The target is the ribbon-helix-helix protein CopG domain-containing protein from a Thermoproteota archaeon.

Target sequence: MAEEREGEFREERKKDVTIRGVDSDLYDRAAEIARRTGKTIGEVINEALGLFIDLTEGTRSGIQPLVDSAKEAGRRIGERLTSAVPTVISDLEEIEVTKADLEQFGRRVVFQNIDRLVFADDVDAETFDRYVALIRNCDEVRPPKGVSKLLVLSKCRRVERLVAQ

Starting minibinder sequence: SRRKYMLELMLLAFEILLQILKERGKIDDEEYEKIRKEMMELASKGASTEELVKVFMKFLEKR

Structure prediction before any mutation:
Amino acid sequence: MAEEREGEFREERKKDVTIRGVDSDLYDRAAEIARRTGKTIGEVINEALGLFIDLTEGTRSGIQPLVDSAKEAGRRIGERLTSAVPTVISDLEEIEVTKADLEQFGRRVVFQNIDRLVFADDVDAETFDRYVALIRNCDEVRPPKGVSKLLVLSKCRRVERLVAQ
Amino acid sequence: SRRKYMLELMLLAFEILLQILKERGKIDDEEYEKIRKEMMELASKGASTEELVKVFMKFLEKR
């Protein structure tokens, strides 16, 4: 049991490193396009490959299996990246985020460029860790009561003031 | 603009396809970077998406 789980862990870690290393530049480019257009990363990848096929239409029948493989790989990558890719909530003066807000949204969130970000005290450590990906470039952040300071700080970058209570 | 958007999509498609070729052993890291840089340079000089595809297909045909 432990050896099997350790073997699976090493395999998944190798895949994760390869996907992250290869996909980080690709992910950044696809995610930027997706954000600007309101599309998912998977939609952007499929559109890019579709455009390529359209422009090679005709005598390039030998290329179709490669493009089919790339669409399949891109779909798998997009699905993994989408599940790991946080949605950005940005450029607000003030917002309060409750446990229900995070759970109903159901995706990981980056909070950025917010003057006052308040987490309601019903946000527990599991919910915070699971759904809050990053807090950055915020003037004031009030973390939920009962979530460890280290967990909150692990998610913060360039936060001017972390207000206890 | 639509032209800039189509260019971004095309460059993304090239990188995806190059990564697949590298993973399948059809090209090595040196060839990957060389082709990628050449496509980016052509795009920066104003090549159309159709021109970029033609050049990219020439790279693929040599493989």

All structures and mutation effects here come from computation, not from experiment.

## Mutant 1

With binder methionine 10 changed to leucine and leucine 12 to valine, affinity is estimated to be higher than the starting design's. Leu10 keeps target Phe52 and trades Leu51 for Leu55, while Val12 keeps target Ala30 and Ala48 and trades Leu26 for Arg29. The shorter side chains may seat the binder's first helix better. This mutant becomes the baseline.

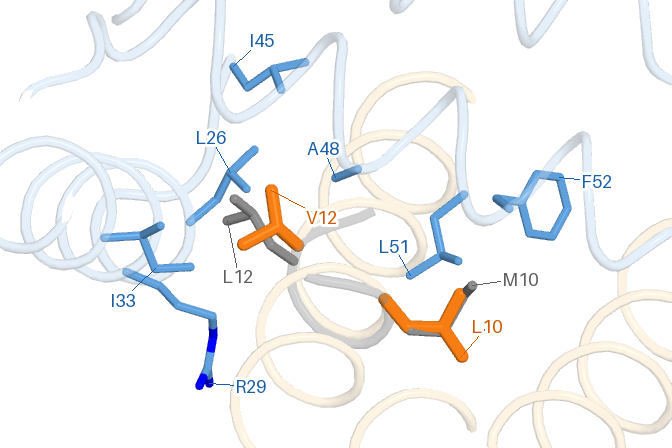
Methionine 10 to leucine and leucine 12 to valine (old binder overlaid on the new pose; old side chains gray, new orange), with target Arg29, Ala48 and Phe52 in blue. The close-ups each come from a single predicted structure, whose polar contacts are dashed; the text goes by what most predictions agree on, which may be fewer bonds.

## Mutant 2

For the binder carrying isoleucine 16 to histidine and leucine 17 to glutamine, predicted association is strongly disfavored relative to the baseline. No reliable complex emerges. The original pair covers target Leu26, Ile45, Leu49, Phe52 and Leu66, a hydrophobic surface where burying polar groups is probably costly.

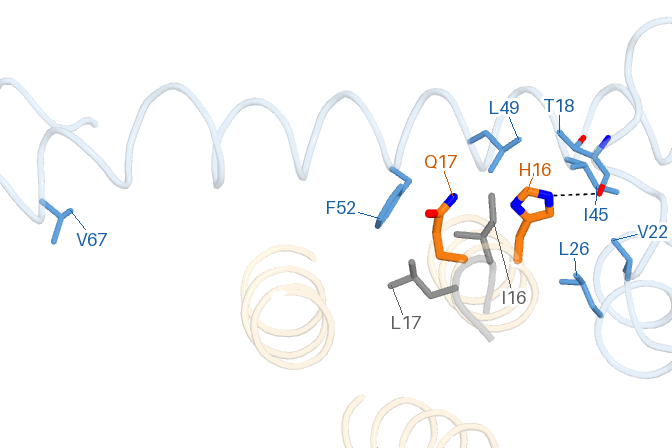
Isoleucine 16 to histidine and leucine 17 to glutamine, with target Leu26, Ile45, Leu49 and Phe52.

## Mutant 3

Modelled binding under leucine 9 to isoleucine, phenylalanine 14 to tryptophan and glutamate 23 to glutamine is severely impaired. In the baseline, Leu9 rests on target Glu47 and Ala48, and Phe14 on target Phe52. The mutant cannot be placed with confidence, so the cause stays unresolved.

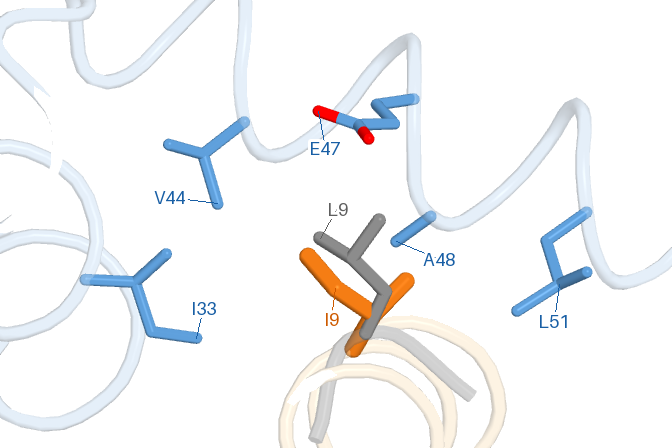
Leucine 9 to isoleucine, with target Ile33, Glu47 and Ala48.

## Mutant 4

Mutating glutamate 15 to methionine and leucine 17 to glycine sharply lowers predicted affinity. Met15 gives up a salt bridge to target Arg29. Gly17 loses target Leu49 and Phe52 and only grazes Leu66, probably leaving a cavity and loosening the helix.

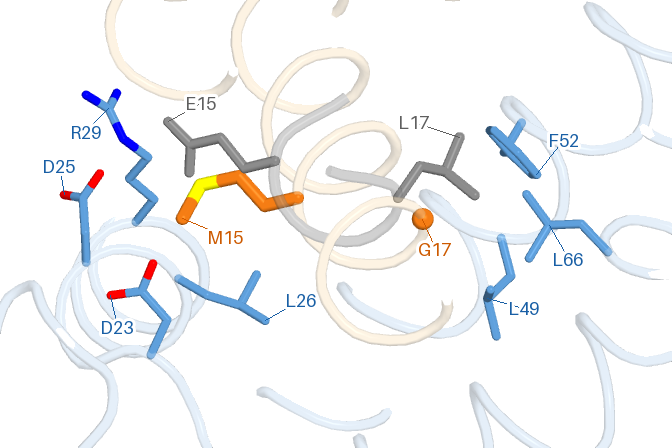
Glutamate 15 to methionine and leucine 17 to glycine, with target Arg29, Leu49, Phe52 and Leu66.

## Mutant 5

With leucine 9 to valine, glutamate 15 to asparagine and glutamate 23 to lysine, estimated affinity is lower than the baseline's. Val9 keeps leucine's partners, and Lys23 stays peripheral. Asn15 loses both the packing on target Leu26 and the salt bridge to Arg29, which may contribute.

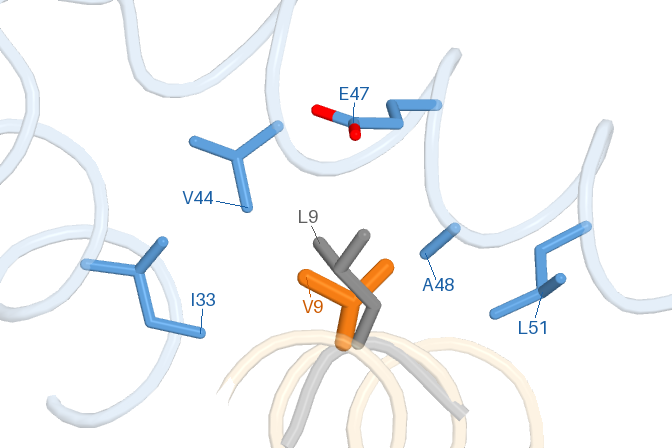
Leucine 9 to valine, with target Glu47 and Ala48.

## Mutant 6

For glutamate 8 to leucine, leucine 10 to phenylalanine and arginine 24 to glutamine, computed association is disfavored. Leu8 trades a salt bridge with target Arg36 for contact with Ile33, and Gln24 hardly reaches the target. Phe10 loses target Leu55, and its ring may crowd binder Phe14 and Val53, which both lose target Phe52.

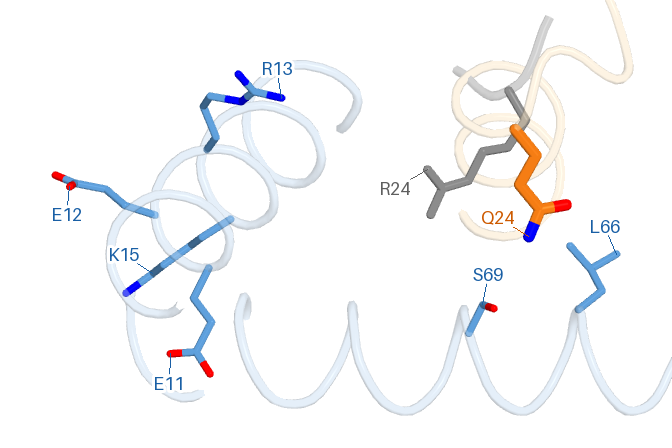
Arginine 24 to glutamine, with target Glu11, Lys15, Leu66 and Ser69.

## Mutant 7

Under leucine 10 to asparagine, valine 12 to isoleucine and arginine 24 to tyrosine, predicted binding is greatly impaired. There is no dependable pose to inspect. Polar asparagine plausibly suits target Phe52 and Leu55 poorly, though the other mutations may share the blame.

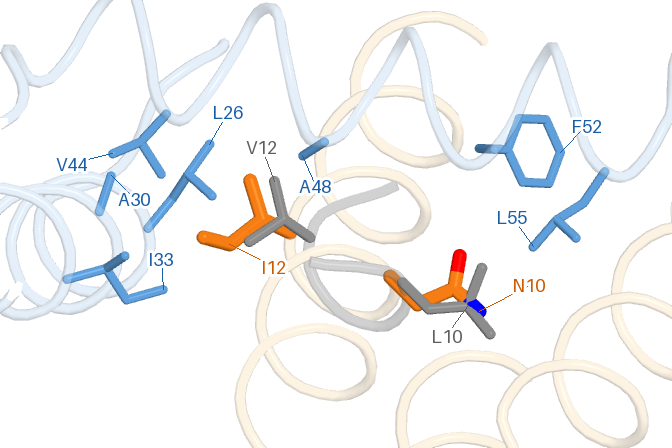
Leucine 10 to asparagine and valine 12 to isoleucine, with target Ala30, Ala48, Phe52 and Leu55.

## Mutant 8

Changing phenylalanine 14 to leucine and phenylalanine 56 to tyrosine lowers expected affinity. Both new side chains still meet target Phe52, but binder Leu17 loses target Leu49 and binder Val53 loses target Phe52. This suggests that the cluster is sensitive to side-chain shape.

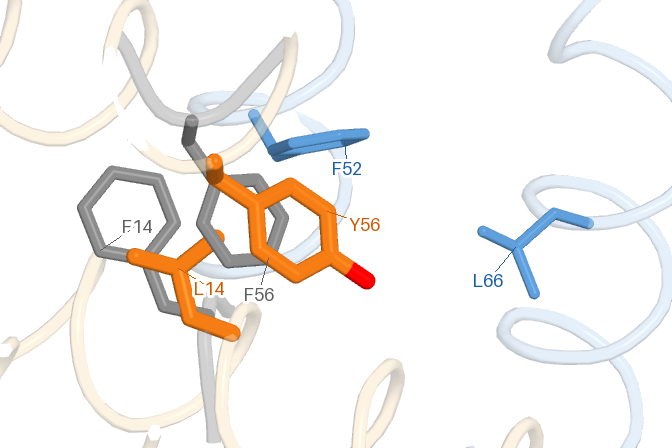
Phenylalanine 14 to leucine and phenylalanine 56 to tyrosine, with target Phe52 and Leu66.

## Mutant 9

With tyrosine 5 to tryptophan, glutamine 19 to asparagine and valine 53 to leucine, affinity is estimated to fall below the baseline's. Asn19 gains target Val22, and Leu53 keeps valine's partners. Trp5 still covers target Ile33 and Thr37 but lacks tyrosine's hydrogen bonds to Lys39 and Glu47, a possible cost.

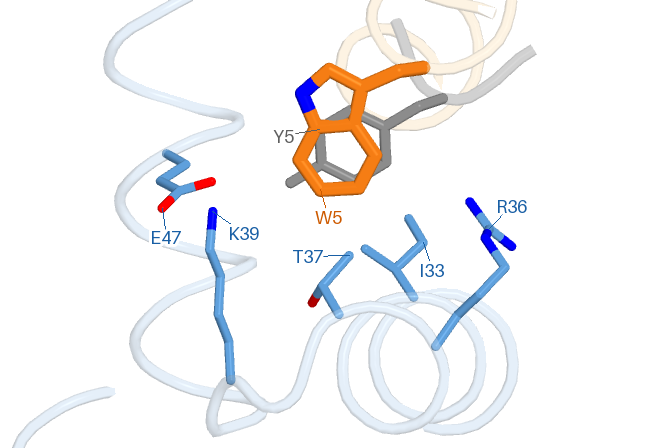
Tyrosine 5 to tryptophan, old binder overlaid on the new pose, with target Ile33, Thr37, Lys39 and Glu47.

## Mutant 10

For glutamate 23 to lysine and arginine 24 to glutamate, predicted association is on par with the baseline. Neither position does more than brush the target before or after, which may explain the tolerance. Binder Glu15 loses its salt bridge to target Arg29 without evident penalty. The baseline stays.

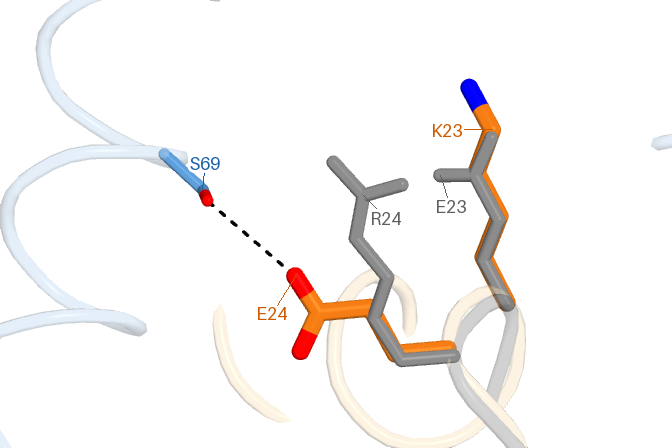
Glutamate 23 to lysine and arginine 24 to glutamate, old binder overlaid on the new pose, with target Ser69.

## Mutant 11

Under glutamate 15 to phenylalanine and arginine 36 to lysine, modelled binding is improved. Phe15 replaces the salt bridge to target Arg29 with packing across Asp25, Leu26 and Arg29. On the binder's second helix, Lys36 keeps a salt bridge to target Asp25, adds one to Asp23 and no longer sits close to the like-charged Arg29. Broader packing, better charge pairing or both may be responsible. Both mutations enter the baseline.

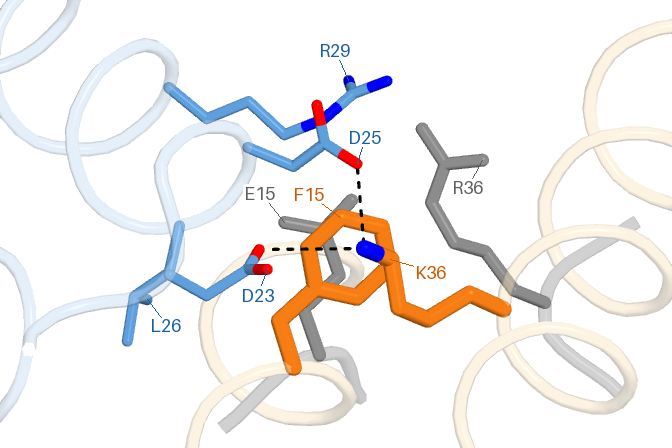
Glutamate 15 to phenylalanine and arginine 36 to lysine, with target Asp23, Asp25, Leu26 and Arg29.

## Mutant 12

Mutating tyrosine 5 to phenylalanine, valine 12 to alanine and leucine 17 to isoleucine greatly lowers computed affinity. Phe5 retains the ring's packing. Ala12 loses target Ala30 and Ile45 and scarcely reaches Arg29 or Ala48, while Ile17 loses target Leu49 and Val67. The center of the interface appears underfilled.

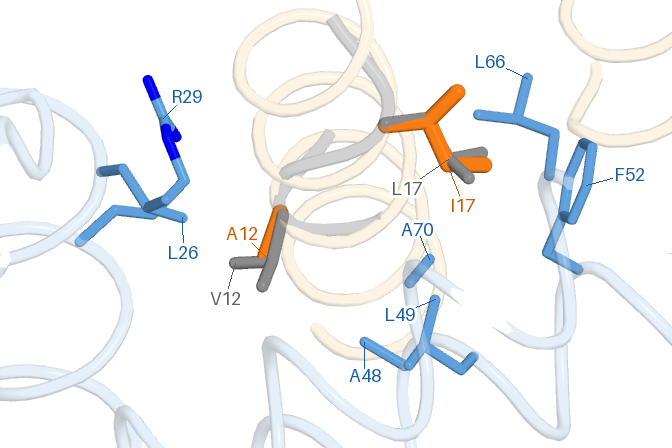
Valine 12 to alanine and leucine 17 to isoleucine, with target Arg29, Ala48, Leu49 and Phe52.

## Mutant 13

With lysine 37 to arginine and valine 53 to histidine, estimated affinity is close to the baseline's. Position 37 has no lasting target contact either way. His53, on the third helix, keeps valine's packing and adds hydrogen bonds to target Thr56 and the Phe52 backbone. These may only repay the cost of stripping water from histidine. Neither mutation is kept.

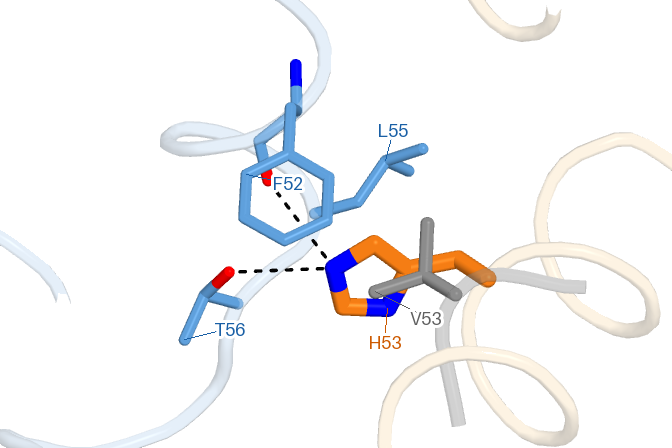
Valine 53 to histidine, with target Phe52, Leu55 and Thr56.

## Mutant 14

For tyrosine 5 to tryptophan, leucine 9 to isoleucine and leucine 17 to valine, predicted association is strongly disfavored. Trp5 shifts from target Thr37 to Arg36, which loses its salt bridge with binder Glu8. Ile9 trades target Leu51 for Glu47. Val17, like isoleucine before it, misses target Leu49 and Val67, suggesting that beta-branched residues fit poorly there.

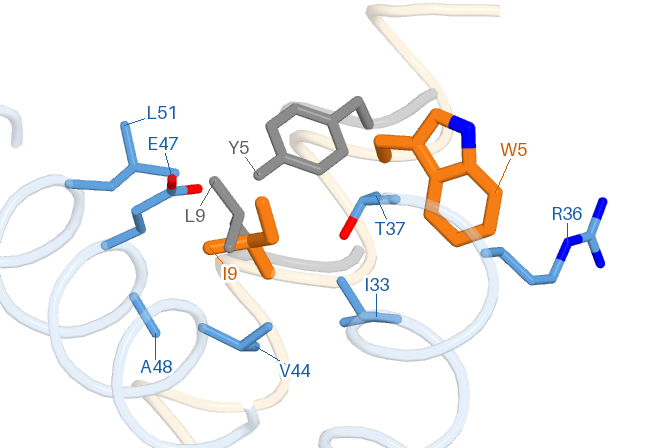
Tyrosine 5 to tryptophan and leucine 9 to isoleucine, with target Ile33, Arg36, Glu47 and Leu51.

## Mutant 15

Under leucine 9 to phenylalanine and isoleucine 16 to leucine, modelled binding is preserved. Phe9 gains target Val44 and Glu47 but loses Leu51, Leu16 loses target Ile45, and binder Tyr5 lifts off target Ile33 and Thr37. Gains and losses seem to cancel, and the baseline is unchanged.

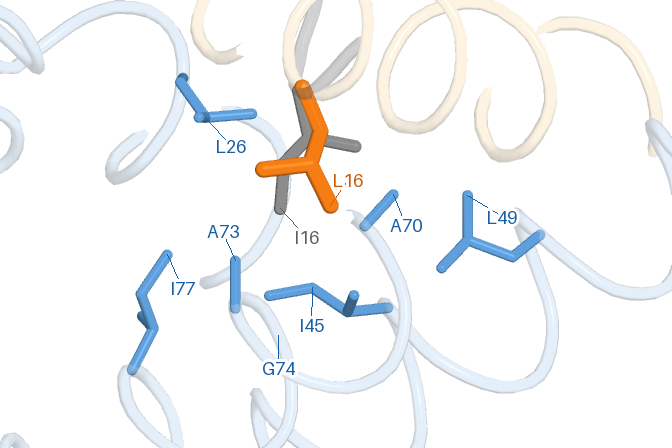
Isoleucine 16 to leucine, with target Leu26, Ile45, Leu49 and Ala70.

## Mutant 16

Changing glutamine 19 to tryptophan, tyrosine 32 to phenylalanine and lysine 62 to alanine raises predicted affinity. Trp19 keeps a hydrogen bond to the target Gly21 backbone and spreads over Val22, Asp23 and Leu26, giving up Ile19 and a bond to the Asp23 backbone. Phe32 stays against target Asp23 without tyrosine's hydrogen bond, and position 62 remains off the interface. The indole's packing is a plausible cause, though it is not tested alone. All three mutations join the baseline.

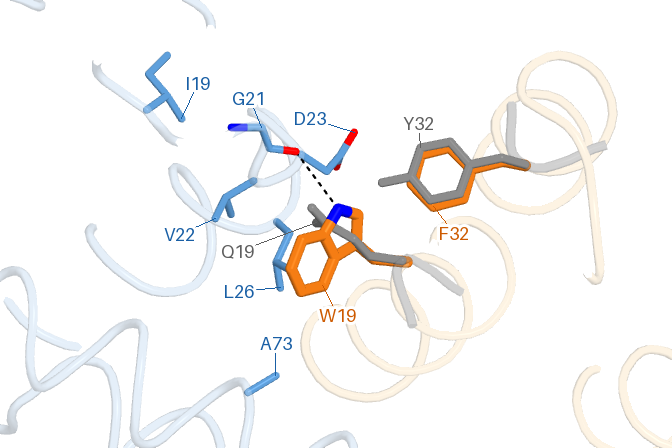
Glutamine 19 to tryptophan and tyrosine 32 to phenylalanine, with target Gly21, Val22, Asp23 and Leu26.

## Mutant 17

With glutamate 8 to lysine, leucine 17 to valine and glutamate 33 to glutamine, affinity is estimated to be far below the baseline's. No trustworthy complex is obtained. Lys8 would face the like charge of target Arg36, and Val17 probably underfills its site. Any relief from removing a negative charge near target Asp23 and Asp25 does not compensate.

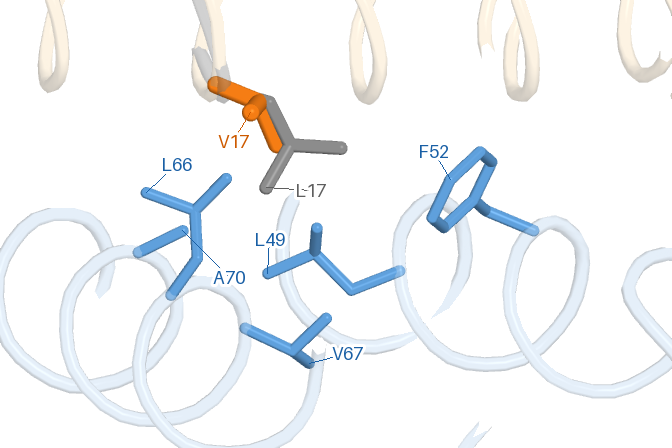
Leucine 17 to valine, mutant overlaid on the earlier pose, with target Leu49, Phe52, Leu66 and Val67.

## Final design

Mutant 16 is the best overall, with a confidently modelled interface and predicted binding far stronger than at the start. It carries the new residues Leu10, Val12, Phe15, Trp19, Phe32, Lys36 and Ala62.

Final sequence: SRRKYMLELLLVAFFILLWILKERGKIDDEEFEKIKKEMMELASKGASTEELVKVFMKFLEAR

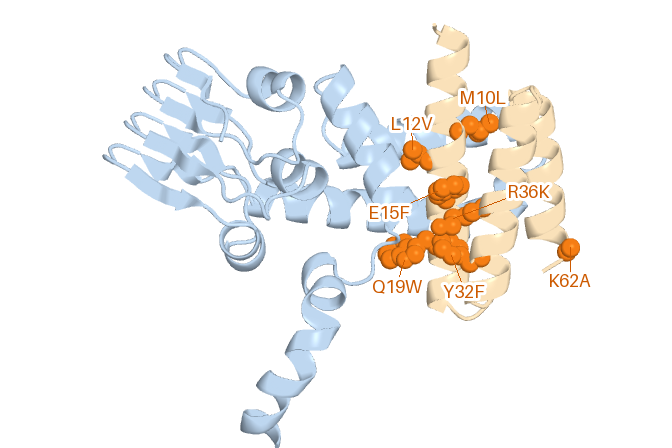
The final complex, target pale blue and binder pale orange, with side chains that differ from the start as orange spheres.

## What the predictions favor

Every mutant combines mutations, so preferences at single positions are inferences. The predictions favor a hydrophobic face on the binder's first helix, with Leu9, Leu10, Val12, Ala13, Ile16 and Leu17 covering the target surface around Ala48, Leu49, Phe52 and Leu66. Binder Phe14, Val53, Phe56 and Met57 complete the cluster around target Phe52. Leucine at 17 is the most consistent preference, since every mutant replacing it fares far worse.

Toward one end, the predictions favor aromatic residues at binder positions 15 and 19 over target Val22 to Arg29, and lysine at binder position 36 beside target Asp23 and Asp25. At the other, they favor keeping binder Tyr5 by target Lys39 and Glu47, and binder Glu8 opposite target Arg36. Charge reversal at binder positions 23 and 24 together appears tolerated, as does histidine at 53.

The predictions argue against polar residues at binder positions 10, 16 and 17, beta-branched residues at 9 and 17, and trimming the core to alanine at 12 or glycine at 17.